The target is a RinA family phage transcriptional regulator from Facklamia hominis, or possibly one domain of it.

Target sequence: MTVKLRSGTYKYIESILRSYHDYEQYIYLREQELLNPHKDCDTNVGGGRGNAISDPTRIKASRLVEDRKVQVLKAEKQAVEKALASVDDVSKEIIVLWYLKKPRLVTWDGVANKVHLSRSQCIRRRDNFISLIADELGLK

Starting minibinder sequence: SLALQREAREIVRQFAAGEISEAELRREIRRVFSRYPPEDRDEVNLWFIIEAGSVPEEQRATVLRLAFEVLRELNQ

All structures and binding changes described here are computed predictions, not measurements.

## Trial 1: L46R

The first baseline, meaning the best design so far, was the starting binder. Its L46, on helix 3, packed against the target's Y20, V96 and L100, and the mutation replaced this leucine with arginine.

The binder carrying L46R was predicted to bind far more weakly than the baseline, and the mutation was dropped. No reliable binding pose emerged. The leucine's partners form a hydrophobic patch, where a charged side chain would probably have to shed water with little in return.

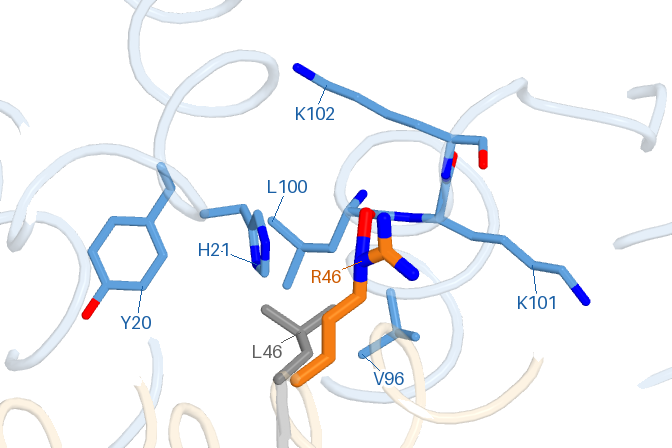
L46R near the target's Y20, V96 and L100, with the old side chain in gray, the new one in orange and target residues in blue. Dashes in these pictures mark polar contacts in a single prediction; only those that persist from model to model count as bonds in the text.

## Trial 2: D42N

The binder's D42, also on helix 3, only grazed the target's H21. Changing it to asparagine preserved its shape while removing its negative charge.

For D42N, the model expected binding to fall, so the baseline stayed. N42 still just brushed H21, but elsewhere the binder's Q5 lost its hydrogen bond to the target's E93, and the binder's E51 lost its salt bridge to K92. Those losses may account for the decline, though the local contact does not explain why they occurred.

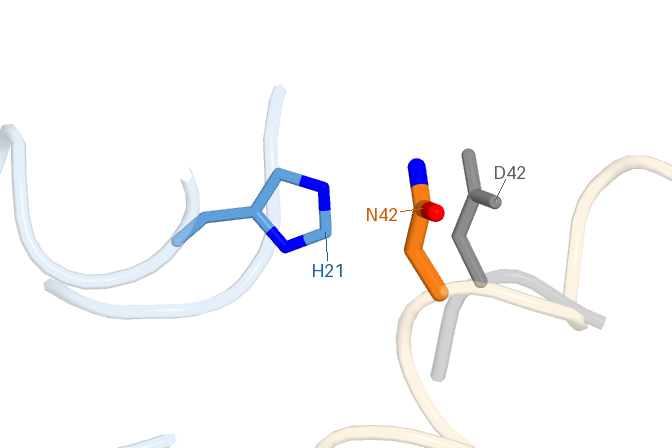
D42N beside the target's H21.

## Trial 3: R9N

On binder helix 1, R9 formed a salt bridge with the target's D89 while lying close to the like-charged K92. It was replaced with the shorter, neutral asparagine.

R9N was flagged for a large predicted loss of affinity and was discarded. The model could not place this variant on the target with confidence. Asparagine would remove any repulsion from K92, but the charge and reach needed to pair with D89 probably mattered more.

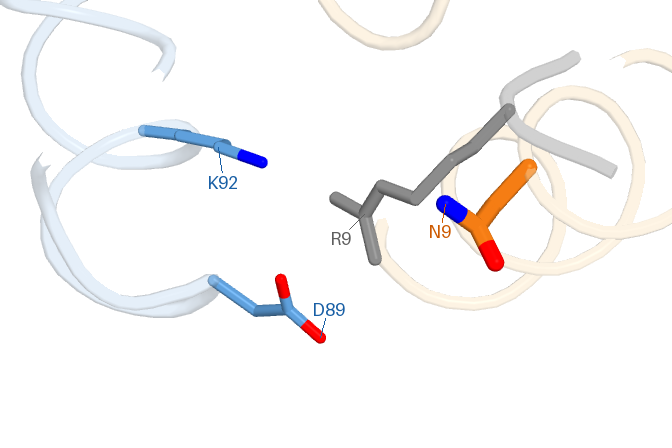
R9N with the target's D89 and K92.

## Trial 4: R60Q

The binder's R60, on helix 4, made a salt bridge with the target's E81 and sat near the positive K77. Glutamine offered a polar side chain with no charge.

The predicted change in binding for R60Q was a decrease, and arginine was retained. Q60 made only glancing contact with K77 and E81, and the salt bridge between the binder's E51 and the target's K92 also disappeared. Losing these pairings may have contributed, although the contacts do not show how the two sites were linked.

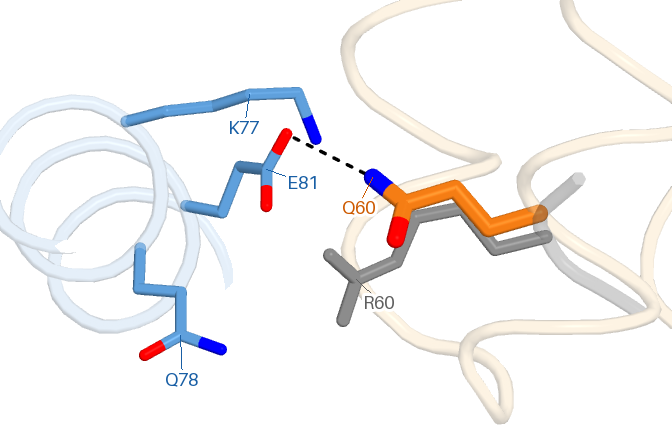
R60Q with the target's K77, Q78 and E81.

## Trial 5: R6E

R6, on binder helix 1, was another salt-bridge partner of the target's D89. Mutation to glutamate reversed its charge.

The binder bearing R6E fell far short of the baseline in predicted binding and was set aside. Its position on the target was too uncertain to yield contacts. A likely cause is that an attraction to D89 became a repulsion, in a region where the target also presents the acidic E93.

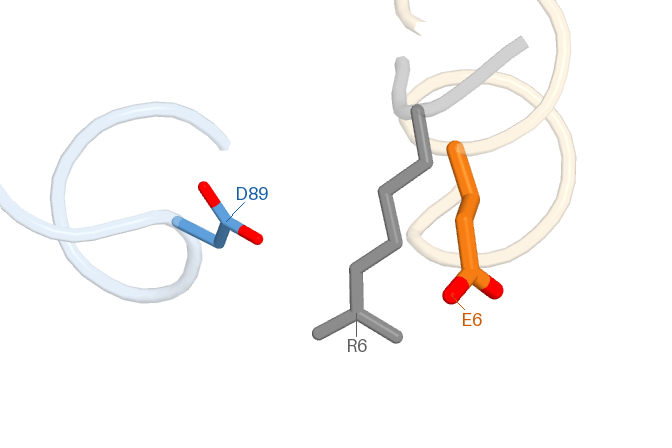
R6E next to the target's D89.

## Trial 6: R9K

This trial returned to the binder's R9, which paired with the target's D89 near K92. Lysine kept the positive charge on a somewhat shorter, slimmer side chain.

With R9K in place, the binder was predicted to outperform the baseline, and it became the new baseline. K9 kept both the salt bridge to D89 and the proximity to K92, so the contacts do not explain the gain. Together with R9N, the result suggests that this position needs a positive charge, with lysine perhaps fitting the space more easily.

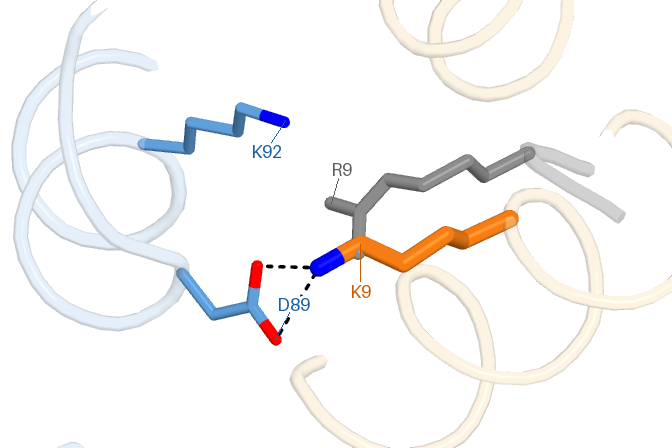
R9K with the target's D89 and K92.

## Trial 7: Q5L

The binder's Q5, on helix 1, hydrogen-bonded to the target's E93 and to the backbone of D89, and it packed against D89 and K92. It was changed to leucine, which is branched and nonpolar.

The Q5L variant bound far less well than the baseline in the prediction and was not kept. No dependable model of the complex was obtained. A leucine side chain cannot form hydrogen bonds, so it probably left polar target groups covered but without a partner.

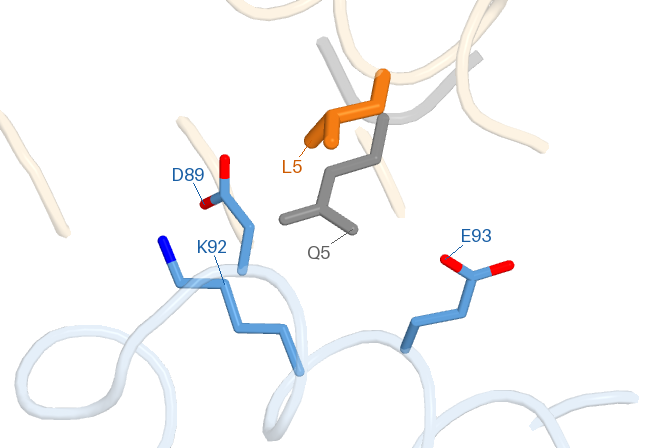
Q5L among the target's D89, K92 and E93.

## Trial 8: S1Y

S1, in the loop at the binder's N-terminus, hydrogen-bonded through its backbone to the target's E93. This small residue was exchanged for a bulky tyrosine.

The model expected binding to fall sharply with S1Y, leaving the baseline unchanged. It found no convincing pose for the variant. A backbone bond does not require serine as such, so the aromatic ring may instead have kept the terminus from settling against E93.

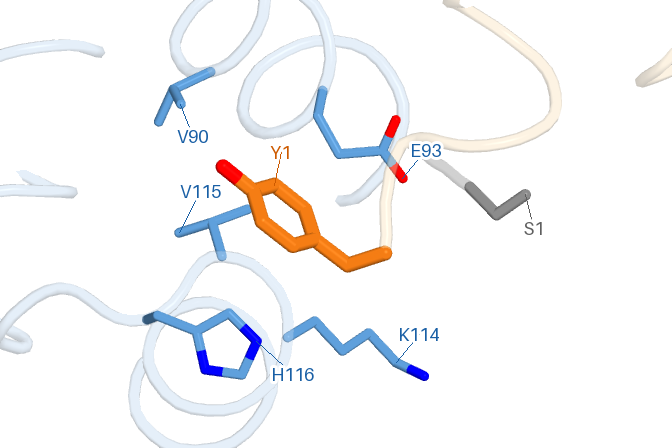
S1Y, with the variant laid onto the earlier design's pose, near the target's V90, E93, K114, V115 and H116.

## Trial 9: I49R

In the baseline, I49 on binder helix 3 made only slight contact with the target's Y20. The mutation introduced a longer, positively charged arginine.

I49R registered as a predicted gain in affinity and joined R9K in the baseline. R49 formed a salt bridge with the target's E24. The likely lesson is that a hydrophobic residue contributing little can be worth trading for one that reaches a complementary charge. Arginine apparently suited this spot because it offered an acidic partner, which the patch around the binder's L46 lacked.

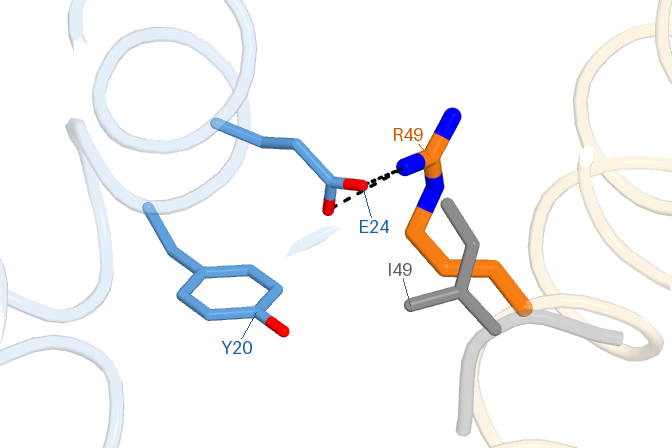
I49R with the target's Y20 and E24.

## Trial 10: G53I

The binder's G53, on helix 3, had no consistent contact with the target. Isoleucine added a branched hydrophobic side chain where there had been none.

The computed effect of G53I on binding was a large decrease, and glycine stayed. I53 packed against the target's K69 and V72, but the binder had adopted a different pose. The added bulk may have been incompatible with the earlier arrangement. New contacts are no evidence of progress when the rest of the binder has moved.

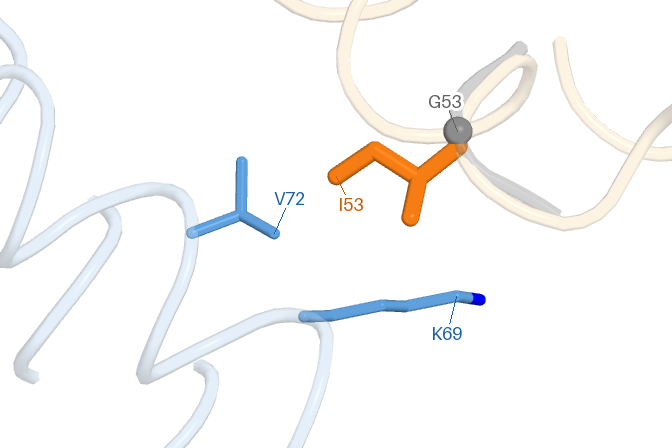
G53I, with the old binder laid onto the new pose, beside the target's K69 and V72.

## Trial 11: E43D

E43, on binder helix 3, packed against the target's loop residue K101 and formed a salt bridge with it, while lying near the like-charged E93. Aspartate shortened the side chain by one carbon.

The binder bearing E43D underperformed the baseline in predicted binding, so glutamate remained. D43 kept its interactions with K101 and was no longer close to E93, and the binder's R6 regained a salt bridge to D89. However, the binder's L46 lost its packing against V96. That hydrophobic contact may have been worth more than the electrostatic improvements.

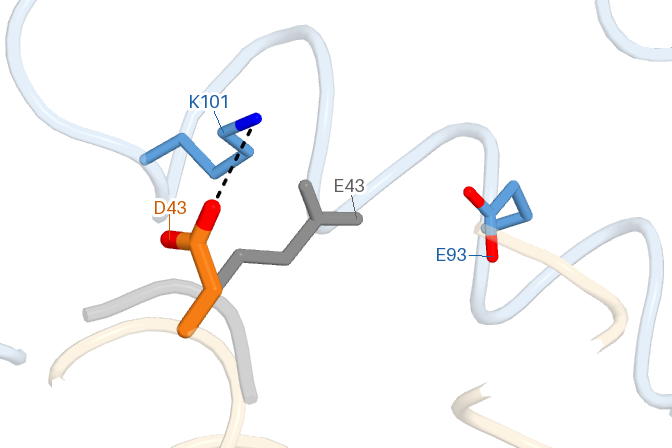
E43D with the target's E93 and K101.

## Trial 12: Q5M

The binder's Q5 now packed against the target's D89 and hydrogen-bonded to its backbone. Methionine provided a flexible side chain of similar length without the amide.

With Q5M, the baseline was predicted to remain the stronger binder, and it was retained. M5 packed against D89, K92 and E93 but made no hydrogen bond. Elsewhere, the binder's R6 paired with D89, while S1 lost its backbone bond to E93. Methionine may have filled the space better than leucine, but its packing apparently could not replace the polar bonds.

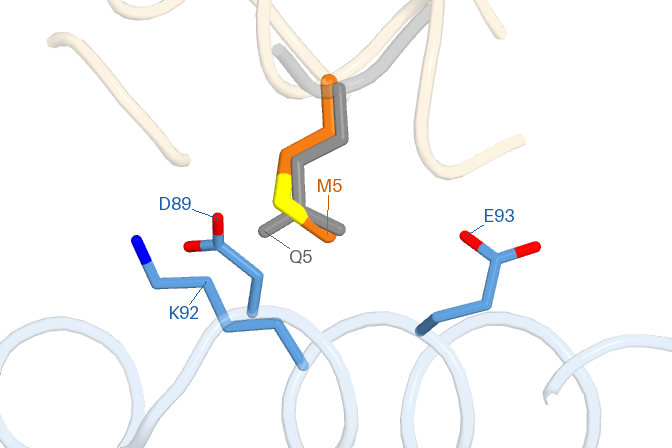
Q5M among the target's D89, K92 and E93.

## Trial 13: E51P

The binder's E51 formed a salt bridge with the target's K92. The mutation put proline at this position in helix 3.

The binder carrying E51P was predicted to be far weaker than the baseline and went no further. Its docking on the target was unresolved. Proline removes the charge and also disrupts helical hydrogen bonding, so it may have distorted the helix that presents the binder's L46, W47 and I50. This trial could not separate those two effects.

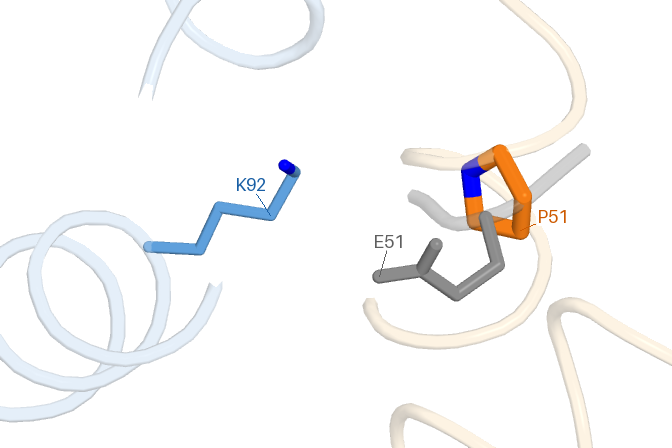
E51P beside the target's K92.

## Trial 14: R60Y

By this stage, R60 on binder helix 4 no longer held a persistent contact with the target. It was replaced with tyrosine.

For R60Y, the model expected a steep fall in binding, and the mutation was dropped. Y60 only skimmed the target's K77 and E81, so direct contacts do little to explain so large an effect. Since glutamine had also fared worse, arginine may contribute through longer-range electrostatics or through the binder's own structure.

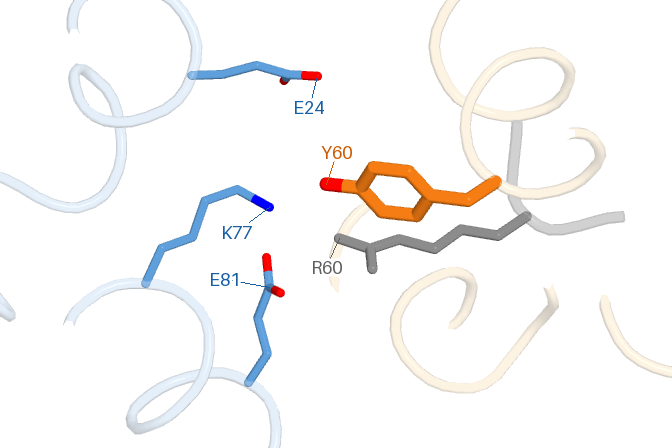
R60Y with the target's E24, K77 and E81.

## Trial 15: R6Y

The binder's R6, which had paired with the target's D89 in the starting design, had no stable target contact in the current baseline. It too was changed to tyrosine.

R6Y was marked as a predicted loss of affinity and was not adopted. Y6 made no lasting contact either, leaving the cause uncertain. A positive charge near D89 may help even without a fixed salt bridge, which would fit the observation that removing the charge cost less than reversing it had.

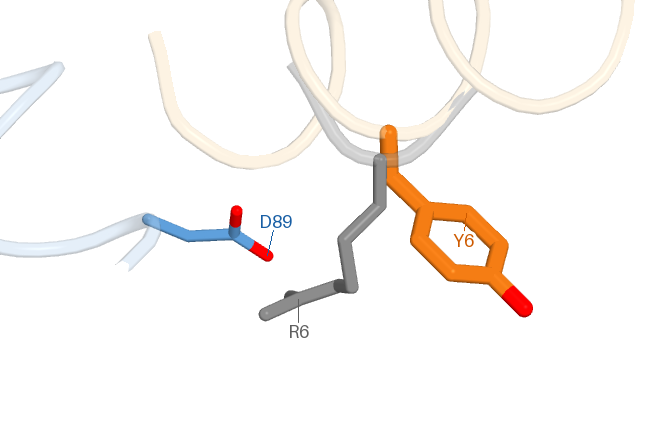
R6Y near the target's D89.

## Trial 16: Q5N

The binder's Q5, resting against the target's D89 and bonded to its backbone, was changed to asparagine. This kept the amide but shortened its reach.

The predicted change in binding for Q5N was a large decrease, so glutamine stayed. N5 still packed against D89 and formed a hydrogen bond with it, though the bond to its backbone was gone. Taken with leucine and methionine, this suggests that the site needs both glutamine's length and its amide to achieve the preferred geometry.

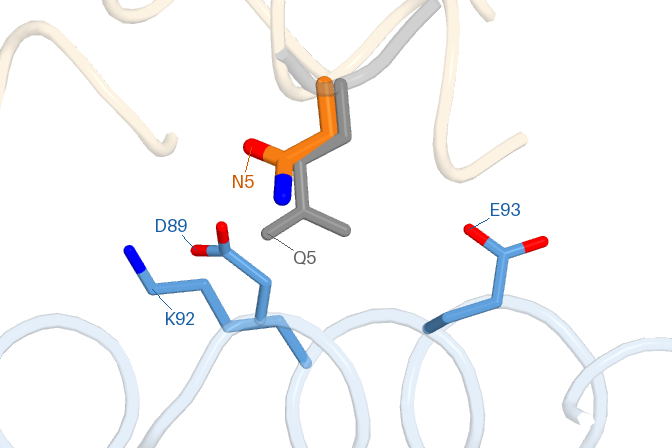
Q5N among the target's D89, K92 and E93.

## Trial 17: L46K

In the current baseline, the binder's L46 packed against the target's V96 and L100. Lysine substituted a flexible hydrocarbon chain ending in a positive charge.

The binder bearing L46K trailed the baseline by a wide margin in predicted binding and was discarded. As with arginine here, the model settled on no trustworthy pose. Both results point to a hydrophobic patch that tolerates positive charge poorly, perhaps also because the target's K101 lies nearby.

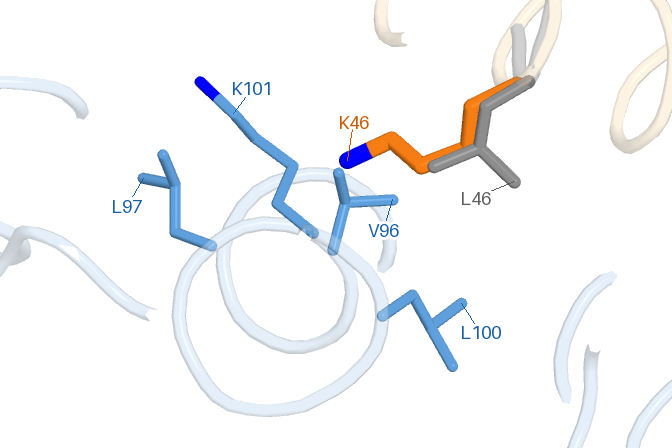
L46K, with the variant laid onto the earlier design's pose, near the target's V96, L97, L100 and K101.

## Trial 18: S1N

The binder's terminal S1 still made its backbone hydrogen bond to the target's E93. This time it was replaced with asparagine, a modestly larger polar residue.

With S1N, the binder was predicted to roughly match the baseline, so serine was left in place. N1 preserved the backbone bond to E93. Compared with tyrosine, this suggests that the side chain has some freedom as long as it is compact enough to let the backbone approach.

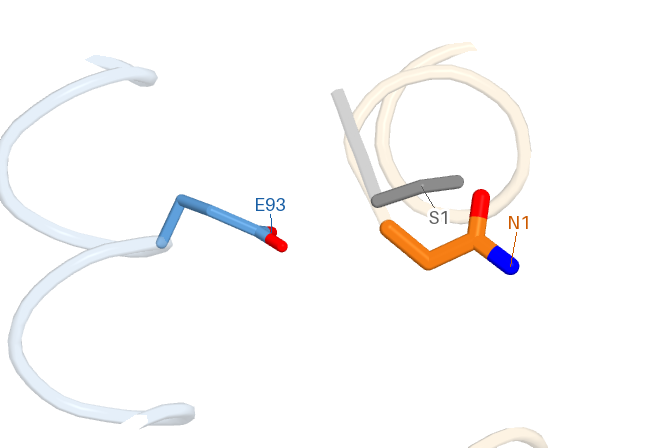
S1N beside the target's E93.

## Trial 19: L2M

L2, at the start of binder helix 1, packed against the target's E93 and hydrogen-bonded to it through the backbone. Methionine kept the hydrophobic character in an unbranched side chain.

The binder carrying L2M was predicted to bind better than the baseline, and the mutation was carried forward. M2 still packed against E93, although its backbone bond was lost. The contacts do not account for the improvement, but a more flexible side chain may have settled more comfortably on the target's surface.

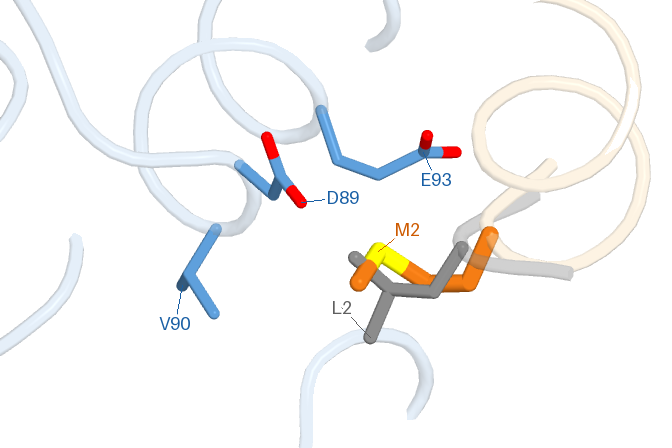
L2M with the target's D89, V90 and E93.

## The final design

The best design combined R9K, I49R and L2M. It was predicted to bind far better than the starting binder, and its interface was modelled with confidence.

Final sequence: SMALQREAKEIVRQFAAGEISEAELRREIRRVFSRYPPEDRDEVNLWFRIEAGSVPEEQRATVLRLAFEVLRELNQ

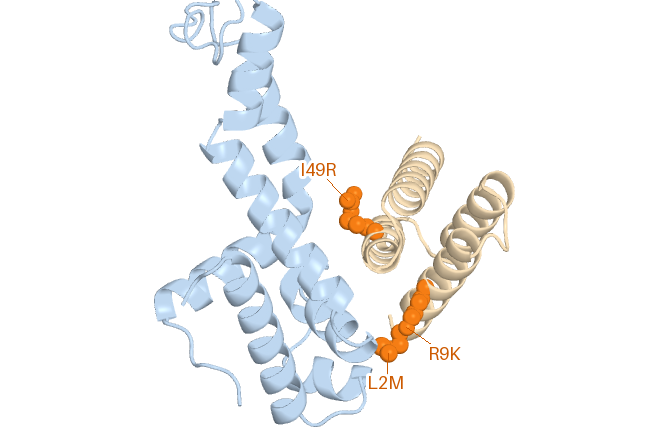
The whole final complex, with the target in pale blue, the binder in pale orange and the side chains that differ from the start as orange spheres.

## What the target wants from a binder

The predictions favor a hydrophobic center on binder helix 3. In the final model, L46 lay against the target's V96 and L100, W47 against K92, E93 and V96, and I50 against L84 and K92. Of these binder positions, only 46 was varied, and the predictions argue strongly against a positive charge there.

Around that center, they favor complementary charges with enough reach: glutamate at binder position 43 for the target's K101, glutamate at 51 for K92, and arginine at 49, which paired with E24 and packed against Y20.

At the binder's N-terminal end, facing the target's D89 and E93, they favor lysine at 9, glutamine at 5, methionine at 2 and a compact polar residue at 1 whose backbone can reach E93.

The predictions disfavor bulk at binder positions 1 and 53, proline at 51, an acid at 6, and a shorter or nonpolar side chain at 5. They also favor keeping the binder's R6, D42 and R60, since replacing these lowered predicted binding even when they had little direct contact with the target.